# Designing a minibinder against a bacterial chorismate mutase domain

A histidine sits near the start of a helix in our target, a bacterial chorismate mutase domain-containing protein. Its ring can both pack against other side chains and form hydrogen bonds, so what should a binder put around it?

The target sequence is: MPVGNSDPLEVLRGELDRIDEQLLDIIRRRIECCMRIADYKRENDVPMMQPHRIGVVQQRAAEYGAAHHVDRDFLRRLYEVIIDETCRVEDLVIAGPIASPTTGGGSSPE

The starting binder, 66 residues long, is: QSYAKYFKTLSEKQARIFLKEFEKDLIEFVEINLRLVKKGIISPEEAARSIREFERDYSEILEAAQ

Predicted complex (target, then binder):
């Protein structure tokens, strides 16, 4: 039984791979949650754009970084990327009926 | 400025929700910044600048609501 292939570097790389899998899954779940929030907003006439949330989310990340020794500027940049993707996905949920708003500028032609 | 323009497109119900959530987030934003100052993570000047910018956005929305 080849148990002797427990090179410390290989073991650490295995740990990193598992962490990366969790990271990817958490990102996916975050996007899905944001889509459910977008659906709720659409169904309940809640404003879709809430730009004030961005500042709060980023400051929460900065506080987390301070408490857990993760660089504040890195987390700010990370959340910019995450929020950009979230906004694009939420626009897809909202824009489902907006295939051609310019063609719908008047009444339906007969 | 663009947030004020967006705010004016909102229905009365949406506008009320928007303002309520904005105010709640302003309060939380201030609280987070004050904790960061207390822990020595950011300077009081940095916190004041960030809070002032957030408050400016809120003030613009309030003007648009009139």
């Amino acid at each position: 039984m080849p148990v002797g292939n427990s090179d410390p570097l290989e073991v650490l790389r295995g740990e990193l791979d598992r962490i990366d899998e969790q990271l990817l899954d958490i990102i996916r779940r975050r996007i899905e949650c944001c889509m459910r929030i977008a659906d709720y907003k659409r169904e309940n006439d809640v404003p879709m754009m809430q730009p004030h949330r961005i500042g709060v989310v980023q400051q929460r990340a900065a506080e987390y970084g301070a408490a857990h020794h993760v660089d504040r500027d890195f987390l700010r940049r990370l959340y910019e990327v995450i929020i950009d993707e979230t906004c694009r996905v939420e626009d897809l949920v909202i824009a489902g009926p907006i295939a051609s708003p310019t063609t719908g500028g008047g009444s339906s032609p007969e | 400025q663009s947030y004020a323009k967006y705010f004016k497109t909102l229905s009365e119900k949406q506008a009320r929700i928007f303002l309520k959530e904005f105010e709640k987030d302003l309060i939380e934003f201030v609280e987070i910044n004050l904790r960061l100052v207390k822990k020595g993570i950011i300077s009081p000047e940095e916190a004041a600048r960030s809070i002032r910018e957030f408050e400016r956005d809120y003030s613009e929305i309030l003007e648009a609501a009139q």

Every structure here is predicted, and every change in binding is computed from those structures rather than measured.

That histidine is the target's His52, initially surrounded by the binder's Phe18, Phe22, Asp25 and Phe54. The binder's second helix runs from the target loop around Pro47 along the target helix to Glu63, with its first and third helices adding contacts. Substitutions always refer to the binder.

1. In the model, do p.Phe22Ile, p.Glu28Arg and p.Arg35Leu tighten or loosen the complex? They loosen it greatly, leaving no reliable placement for the binder. The original second-helix residues pack against target His52 and form salt bridges with target Arg60 and Glu63, respectively. Arginine facing arginine probably repels, and leucine cannot pair with a charge, but we cannot separate these effects.

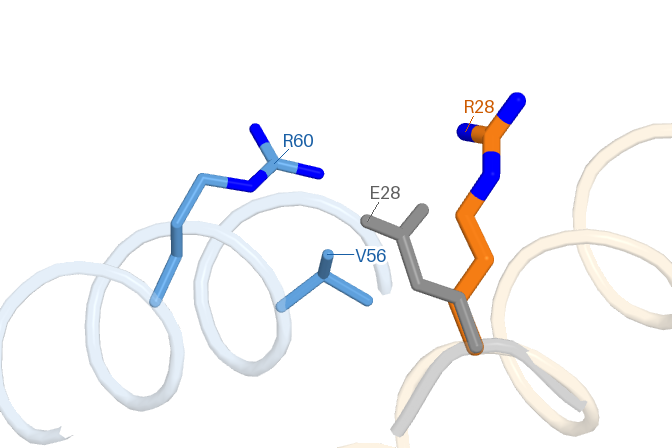
The p.Glu28Arg site near Val56 and Arg60, with the old side chain gray, the new one orange and target residues blue. Here and below, any dashes link polar atoms that lie close in one sampled model; the text follows the consensus of the predictions, so the two can differ.

2. Should we consider the candidate with p.Phe22Ser and p.Asp25Tyr a downgrade? No, it is a predicted upgrade, and both substitutions carry forward. Where Phe22 only packs against target His52, Ser22 also hydrogen-bonds to it and to target Gln50. Tyr25 gives up aspartate's hydrogen bond to His52 and salt bridge to target Arg53, but hydrogen-bonds to Arg53 and lies across the target's Gln50, His52, Arg53 and Val56. A small polar residue may make room for a broad ring one turn along.

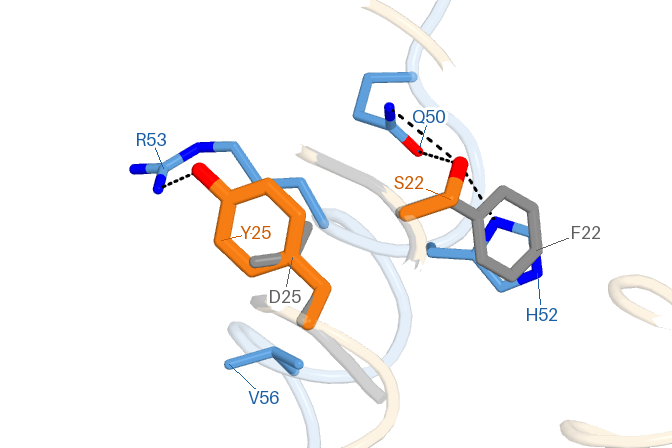
The p.Asp25Tyr and p.Phe22Ser sites with target Gln50, His52, Arg53 and Val56.

3. Where does the candidate with p.Lys39Met and p.Glu53Asp land relative to the best design so far? Far below it in the prediction, with no dependable binding arrangement. Methionine cannot keep Lys39's salt bridge to target Glu63. The binder's Glu53 has no lasting target contact, though aspartate, a poorer helix former, might unsettle the third helix.

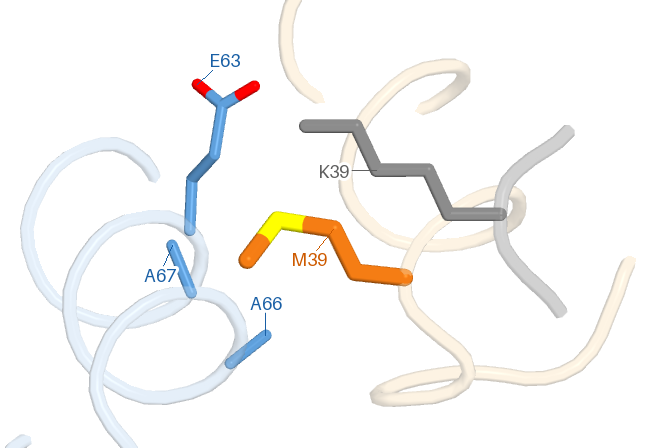
The p.Lys39Met variant laid onto the earlier design's pose, beside target Glu63, Ala66 and Ala67.

4. Would p.Gln1Met, p.Val30Thr and p.Lys39Met be a step backward? No, in the model it is more like standing still. Binder positions 1 and 30 stay off the interface, while Met39 trades the salt bridge for packing against target Ala66 and Ala67. Since methionine is tolerated here, suspicion for the previous loss shifts toward p.Glu53Asp.

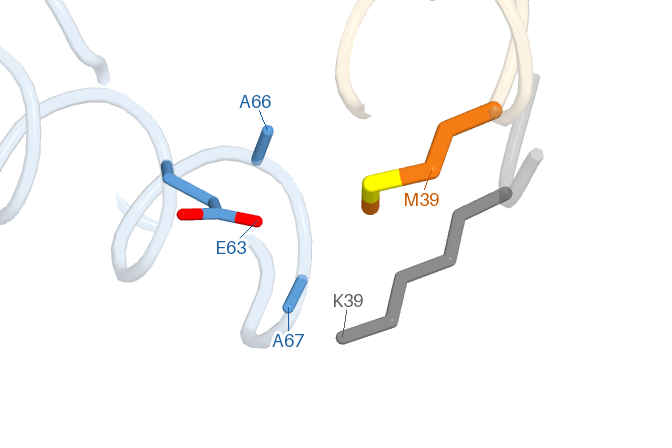
The p.Lys39Met site with target Glu63, Ala66 and Ala67.

5. Is there any binding penalty from p.Val37Ala and p.Ile41Ala? None; the model predicts a bonus, and both are kept. Binder position 37 holds no steady contact either way. In the following loop, Ile41 rests against target Ala66, whereas Ala41 only grazes target Ala66 and Arg72. The binder's Lys39 also loses its salt bridge, so the contacts do not explain the gain.

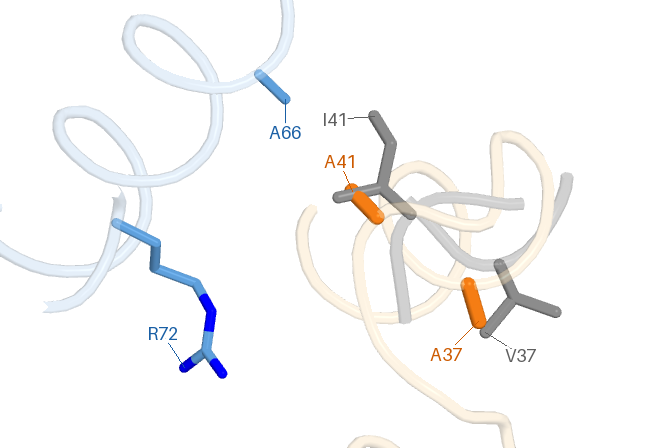
The p.Ile41Ala and p.Val37Ala sites with target Ala66 and Arg72.

6. Do p.Gln1Met, p.Ser11Thr and p.Lys39Met tighten or loosen the complex? Neither; modelled binding is about the same. Binder residue 1 remains uninvolved, residue 11 loses a glancing touch on target Asp45, and residue 39 exchanges faint contact with target Glu63 for packing on Ala66. These peripheral contacts seem to matter little.

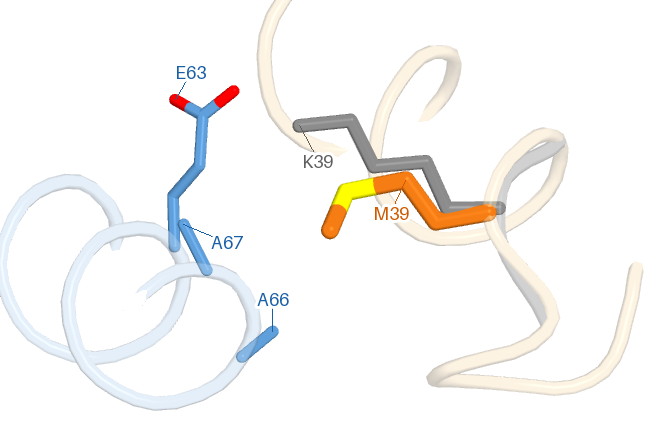
Target Glu63, Ala66 and Ala67 around p.Lys39Met.

7. Is the candidate with p.Lys24Ala, p.Leu36Ile and p.Ser59Tyr a downgrade? No, it is a computed upgrade and becomes the best design so far. Ile36 meets target Ala62 and Glu63 just as leucine does, and binder positions 24 and 59 have no stable target contact. Elsewhere, Ser22 regains its hydrogen bond to target His52, while Glu21 leaves target Gln50. Subtle repositioning may be responsible, but no single substitution can take the credit.

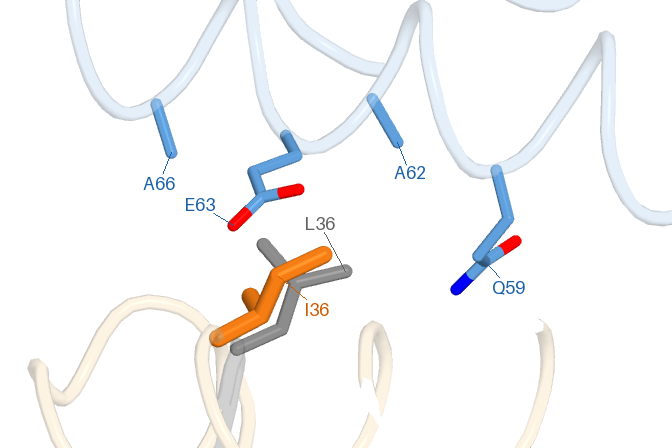
The p.Leu36Ile site with target Gln59, Ala62, Glu63 and Ala66.

8. Where do p.Ser2Tyr, p.Lys13His and p.Phe29Gln leave us relative to the best design so far? Far below it, with the model unsure where the binder sits. Before the change, Ser2 is off the interface, Lys13 hydrogen-bonds to the backbone of target Asn44, and Phe29 covers target Gly55, Val56 and Gln59. Glycine leaves a flat patch on a helix, which probably suits a ring better than a flexible amide.

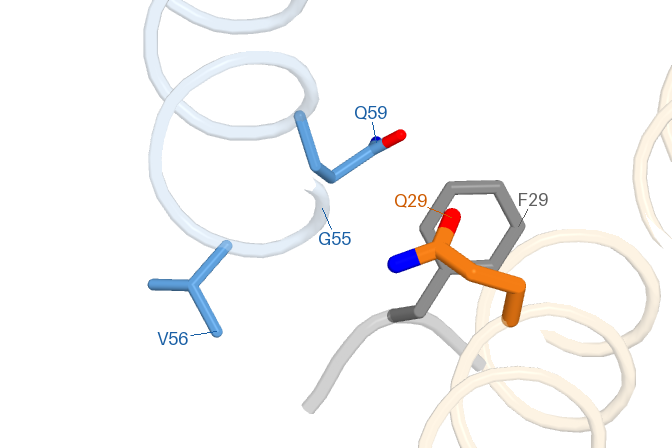
The p.Phe29Gln site with target Gly55, Val56 and Gln59.

9. Would p.Tyr25Gln with p.Asn33Gln be a step backward? Yes, predicted binding worsens sharply. Gln25 still meets target His52, Arg53 and Val56, but lacks tyrosine's reach to Gln50 and hydrogen bond to Arg53. Gln33 keeps the hydrogen bond to target Gln59 without the packing. The binder's Ser22, Phe29 and Ile36 also shed contacts, suggesting a poorer fit along the helix.

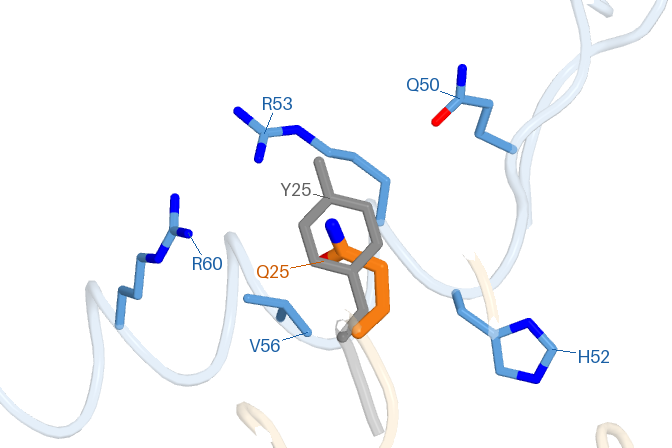
The p.Tyr25Gln site with target Gln50, His52, Arg53 and Val56.

10. Any penalty from p.Ile36Phe and p.Ile61Ser? Yes, a large one is predicted. Phe36 keeps target Ala62 and Glu63 and adds Gln59, while binder residue 61 only brushes target His52 either way. The contacts do not account for the loss; crowding by the ring or weaker packing within the binder might.

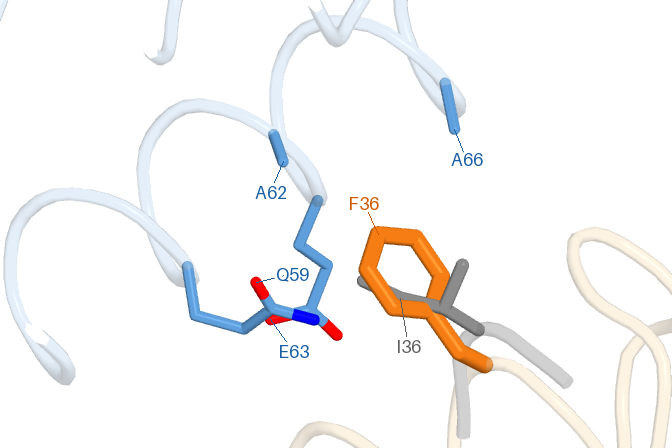
The p.Ile36Phe site with target Gln59, Ala62, Glu63 and Ala66.

11. Do p.Ser22Tyr and p.Phe54Met tighten or loosen the modelled complex? They loosen it considerably. Both new side chains touch target His52, but Tyr22 lacks serine's hydrogen bonds and Met54 no longer reaches target Gly55. The binder's Phe18 and Tyr25 also let go of target Gln50, perhaps because bulk at position 22 displaces it.

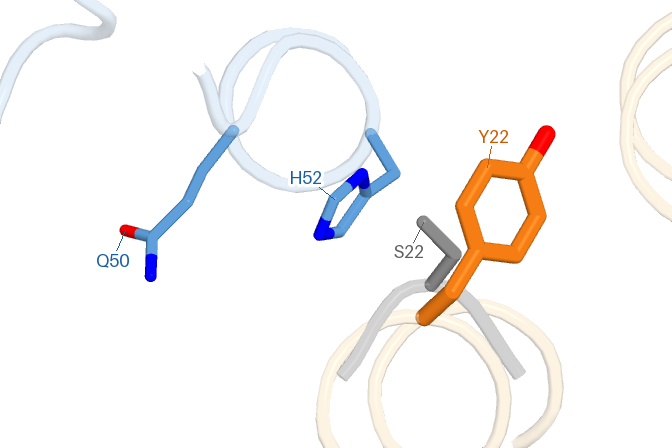
The p.Ser22Tyr site with target Gln50 and His52.

12. Should p.Asp57Thr with p.Tyr58Thr count as a downgrade? Yes, a severe one in the prediction, which yields no trustworthy pose. In the binder's third helix, Tyr58 leans on target His52 and Asp57 skims it. Threonine is much shorter than tyrosine, and two adjacent beta-branched residues may also weaken the helix.

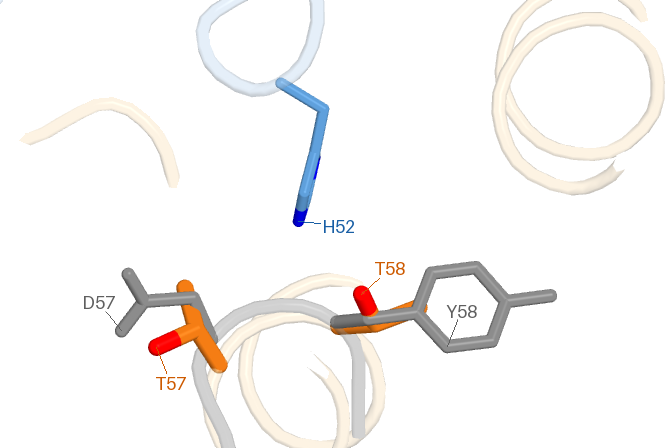
The p.Tyr58Thr and p.Asp57Thr variant laid onto the earlier design's pose, beside target His52.

13. Where does the candidate with p.Ser11Thr and p.Ala15Gly land? In the model, on par with the best design so far, which stays. Binder residue 11 still just grazes target Asp45, and residue 15 remains off the interface. Ser22 loses its hydrogen bond to target His52, suggesting that this bond alone is not decisive.

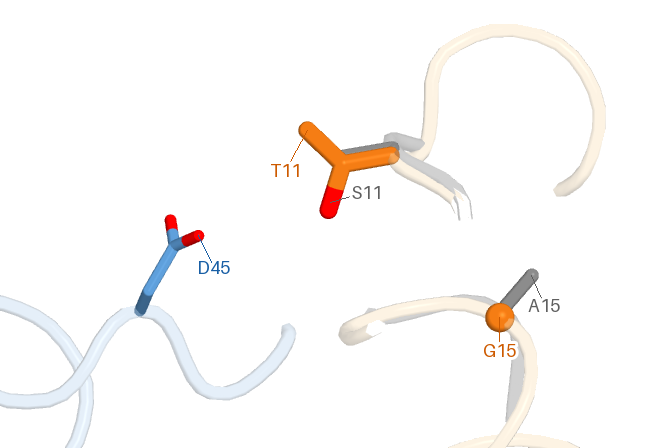
The p.Ser11Thr and p.Ala15Gly sites with target Asp45.

14. Would p.Tyr6Arg and p.Phe29Ile set this binder back? Yes, computed binding is much worse. Tyr6, in the first helix, hydrogen-bonds to the backbone of target Met48 and Met49 and packs against Met49, which Arg6 hardly reaches. Ile29 keeps phenylalanine's partners, but the binder shifts and other contacts go, including Tyr25's hydrogen bond to target Arg53. Either ring may help hold the binder in register.

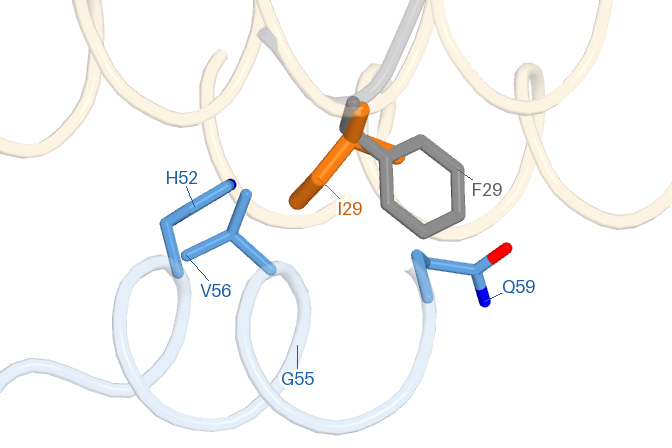
The p.Phe29Ile site with target His52, Gly55, Val56 and Gln59.

15. Do p.Ile17Gly and p.Phe29Leu carry a penalty? Yes, a heavy predicted one. Gly17 has no side chain to replace isoleucine against target Val46 and Pro47, and Leu29 misses target Gly55. Some contacts form elsewhere, but Lys13 releases target Asn44 and Phe18 releases target Pro47. Lost hydrophobic cover and a more flexible helix are both plausible causes.

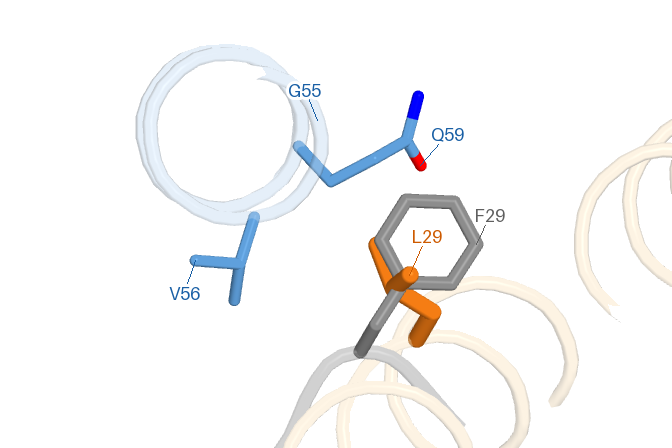
The p.Phe29Leu site with target Gly55, Val56 and Gln59.

16. Is the modelled complex tighter or looser with p.Ser2Asn, p.Ser22Phe and p.Tyr25Asp? Much looser. Binder position 2 still has no steady partner, and the other two revert to their starting residues. Asp25 recovers its salt bridge to target Arg53 and hydrogen bond to His52, but neither it nor Phe22 engages target Gln50.

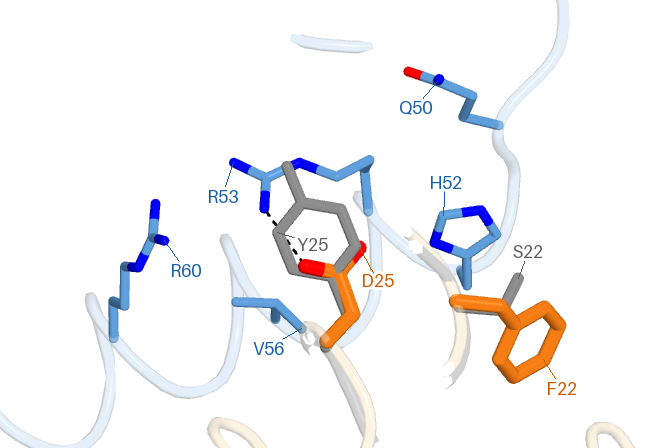
The p.Tyr25Asp and p.Ser22Phe sites with target Gln50, His52, Arg53 and Val56.

17. Where does p.Tyr3Arg with p.Tyr25Gln land relative to the best design so far? Far below it, with no convincing predicted complex. The pair removes one ring from target Pro51 and another from the surface around target His52. Aromatic rings pack well on proline, and Gln25 has already appeared in a poor candidate, so both substitutions may contribute.

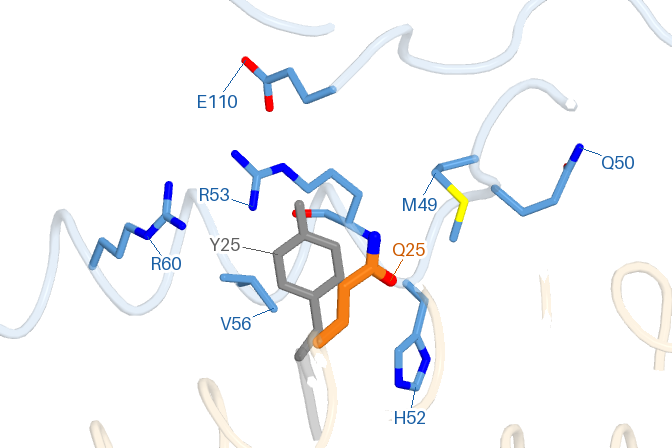
The p.Tyr25Gln site among target Gln50, His52, Arg53, Val56 and Arg60.

18. Are p.Ser22Phe and p.Tyr25Asp on their own a downgrade? Yes, a large predicted one, so this loss needs no change at binder position 2. Serine's hydrogen bonds disappear, as do Phe18's backbone bond to target Gln50 and Phe54's contact with target Gly55. Asp25's restored salt bridge to target Arg53 apparently cannot compensate.

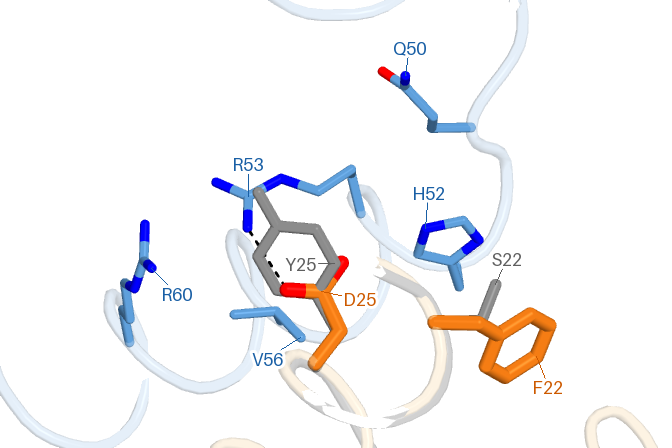
Target Gln50, His52, Arg53 and Val56 around p.Tyr25Asp and p.Ser22Phe.

19. Any binding penalty from p.Tyr6Phe, p.Lys13Gly and p.Glu28Thr? Yes, the model predicts a steep one. Phe6 still packs against target Met49 but has no hydroxyl for the backbone hydrogen bonds. Gly13 loses target Asn44, and Thr28 loses both target Val56 and the salt bridge to Arg60. The binder shifts, probably because several polar anchors go at once.

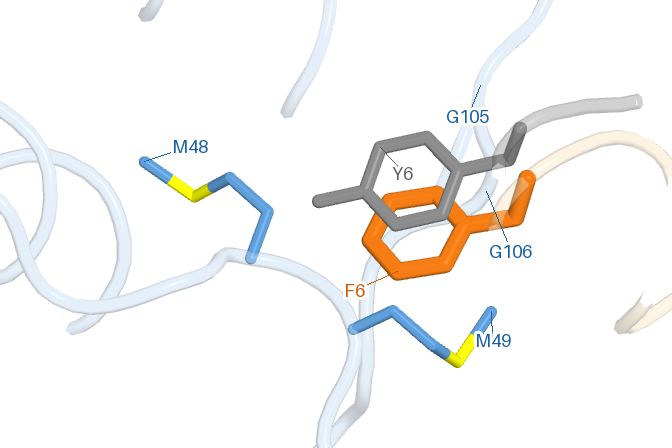
The p.Tyr6Phe site near target Met48 and Met49, with the old binder laid onto the new pose.

The best design overall is candidate 7, predicted to bind far better than the start, with a confidently modelled interface. It carries p.Phe22Ser, p.Lys24Ala, p.Asp25Tyr, p.Leu36Ile, p.Val37Ala, p.Ile41Ala and p.Ser59Tyr.

Its sequence is: QSYAKYFKTLSEKQARIFLKESEAYLIEFVEINLRIAKKGAISPEEAARSIREFERDYYEILEAAQ

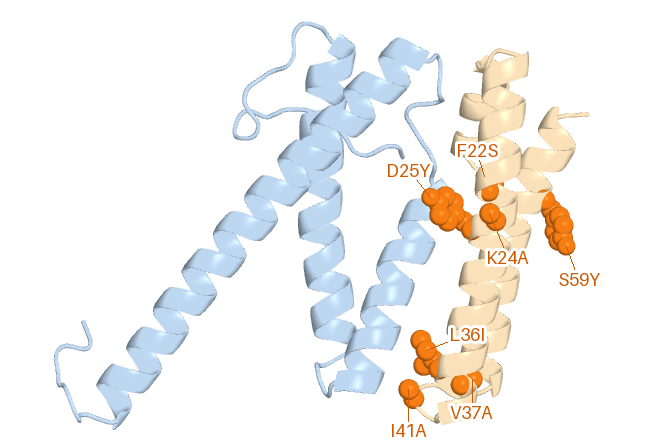
The final complex, target pale blue and binder pale orange, with side chains that differ from the start as orange spheres.

So what does this target want? Around its Gln50, His52 and Arg53, the predictions favor a small polar residue at binder position 22 paired with tyrosine at 25, backed by the binder's aromatic Phe54 and Tyr58. Along the target helix, they favor Phe29 over target Gly55, an acid at 28 facing target Arg60, and a medium-sized aliphatic residue at 36. Around the target loop, they favor hydrophobic cover from the binder's Tyr3, Ile17 and Phe18, with Tyr6 and Lys13 donating hydrogen bonds to the target backbone.

Binder positions 1, 11 and 39 appear tolerant, and alanine serves at 37 and 41. The predictions disfavor bulk at 22, a ring at 36, replacing the rings at 25 and 29, and stripping away several polar anchors together. Because the substitutions come in groups, each single-position preference remains an inference.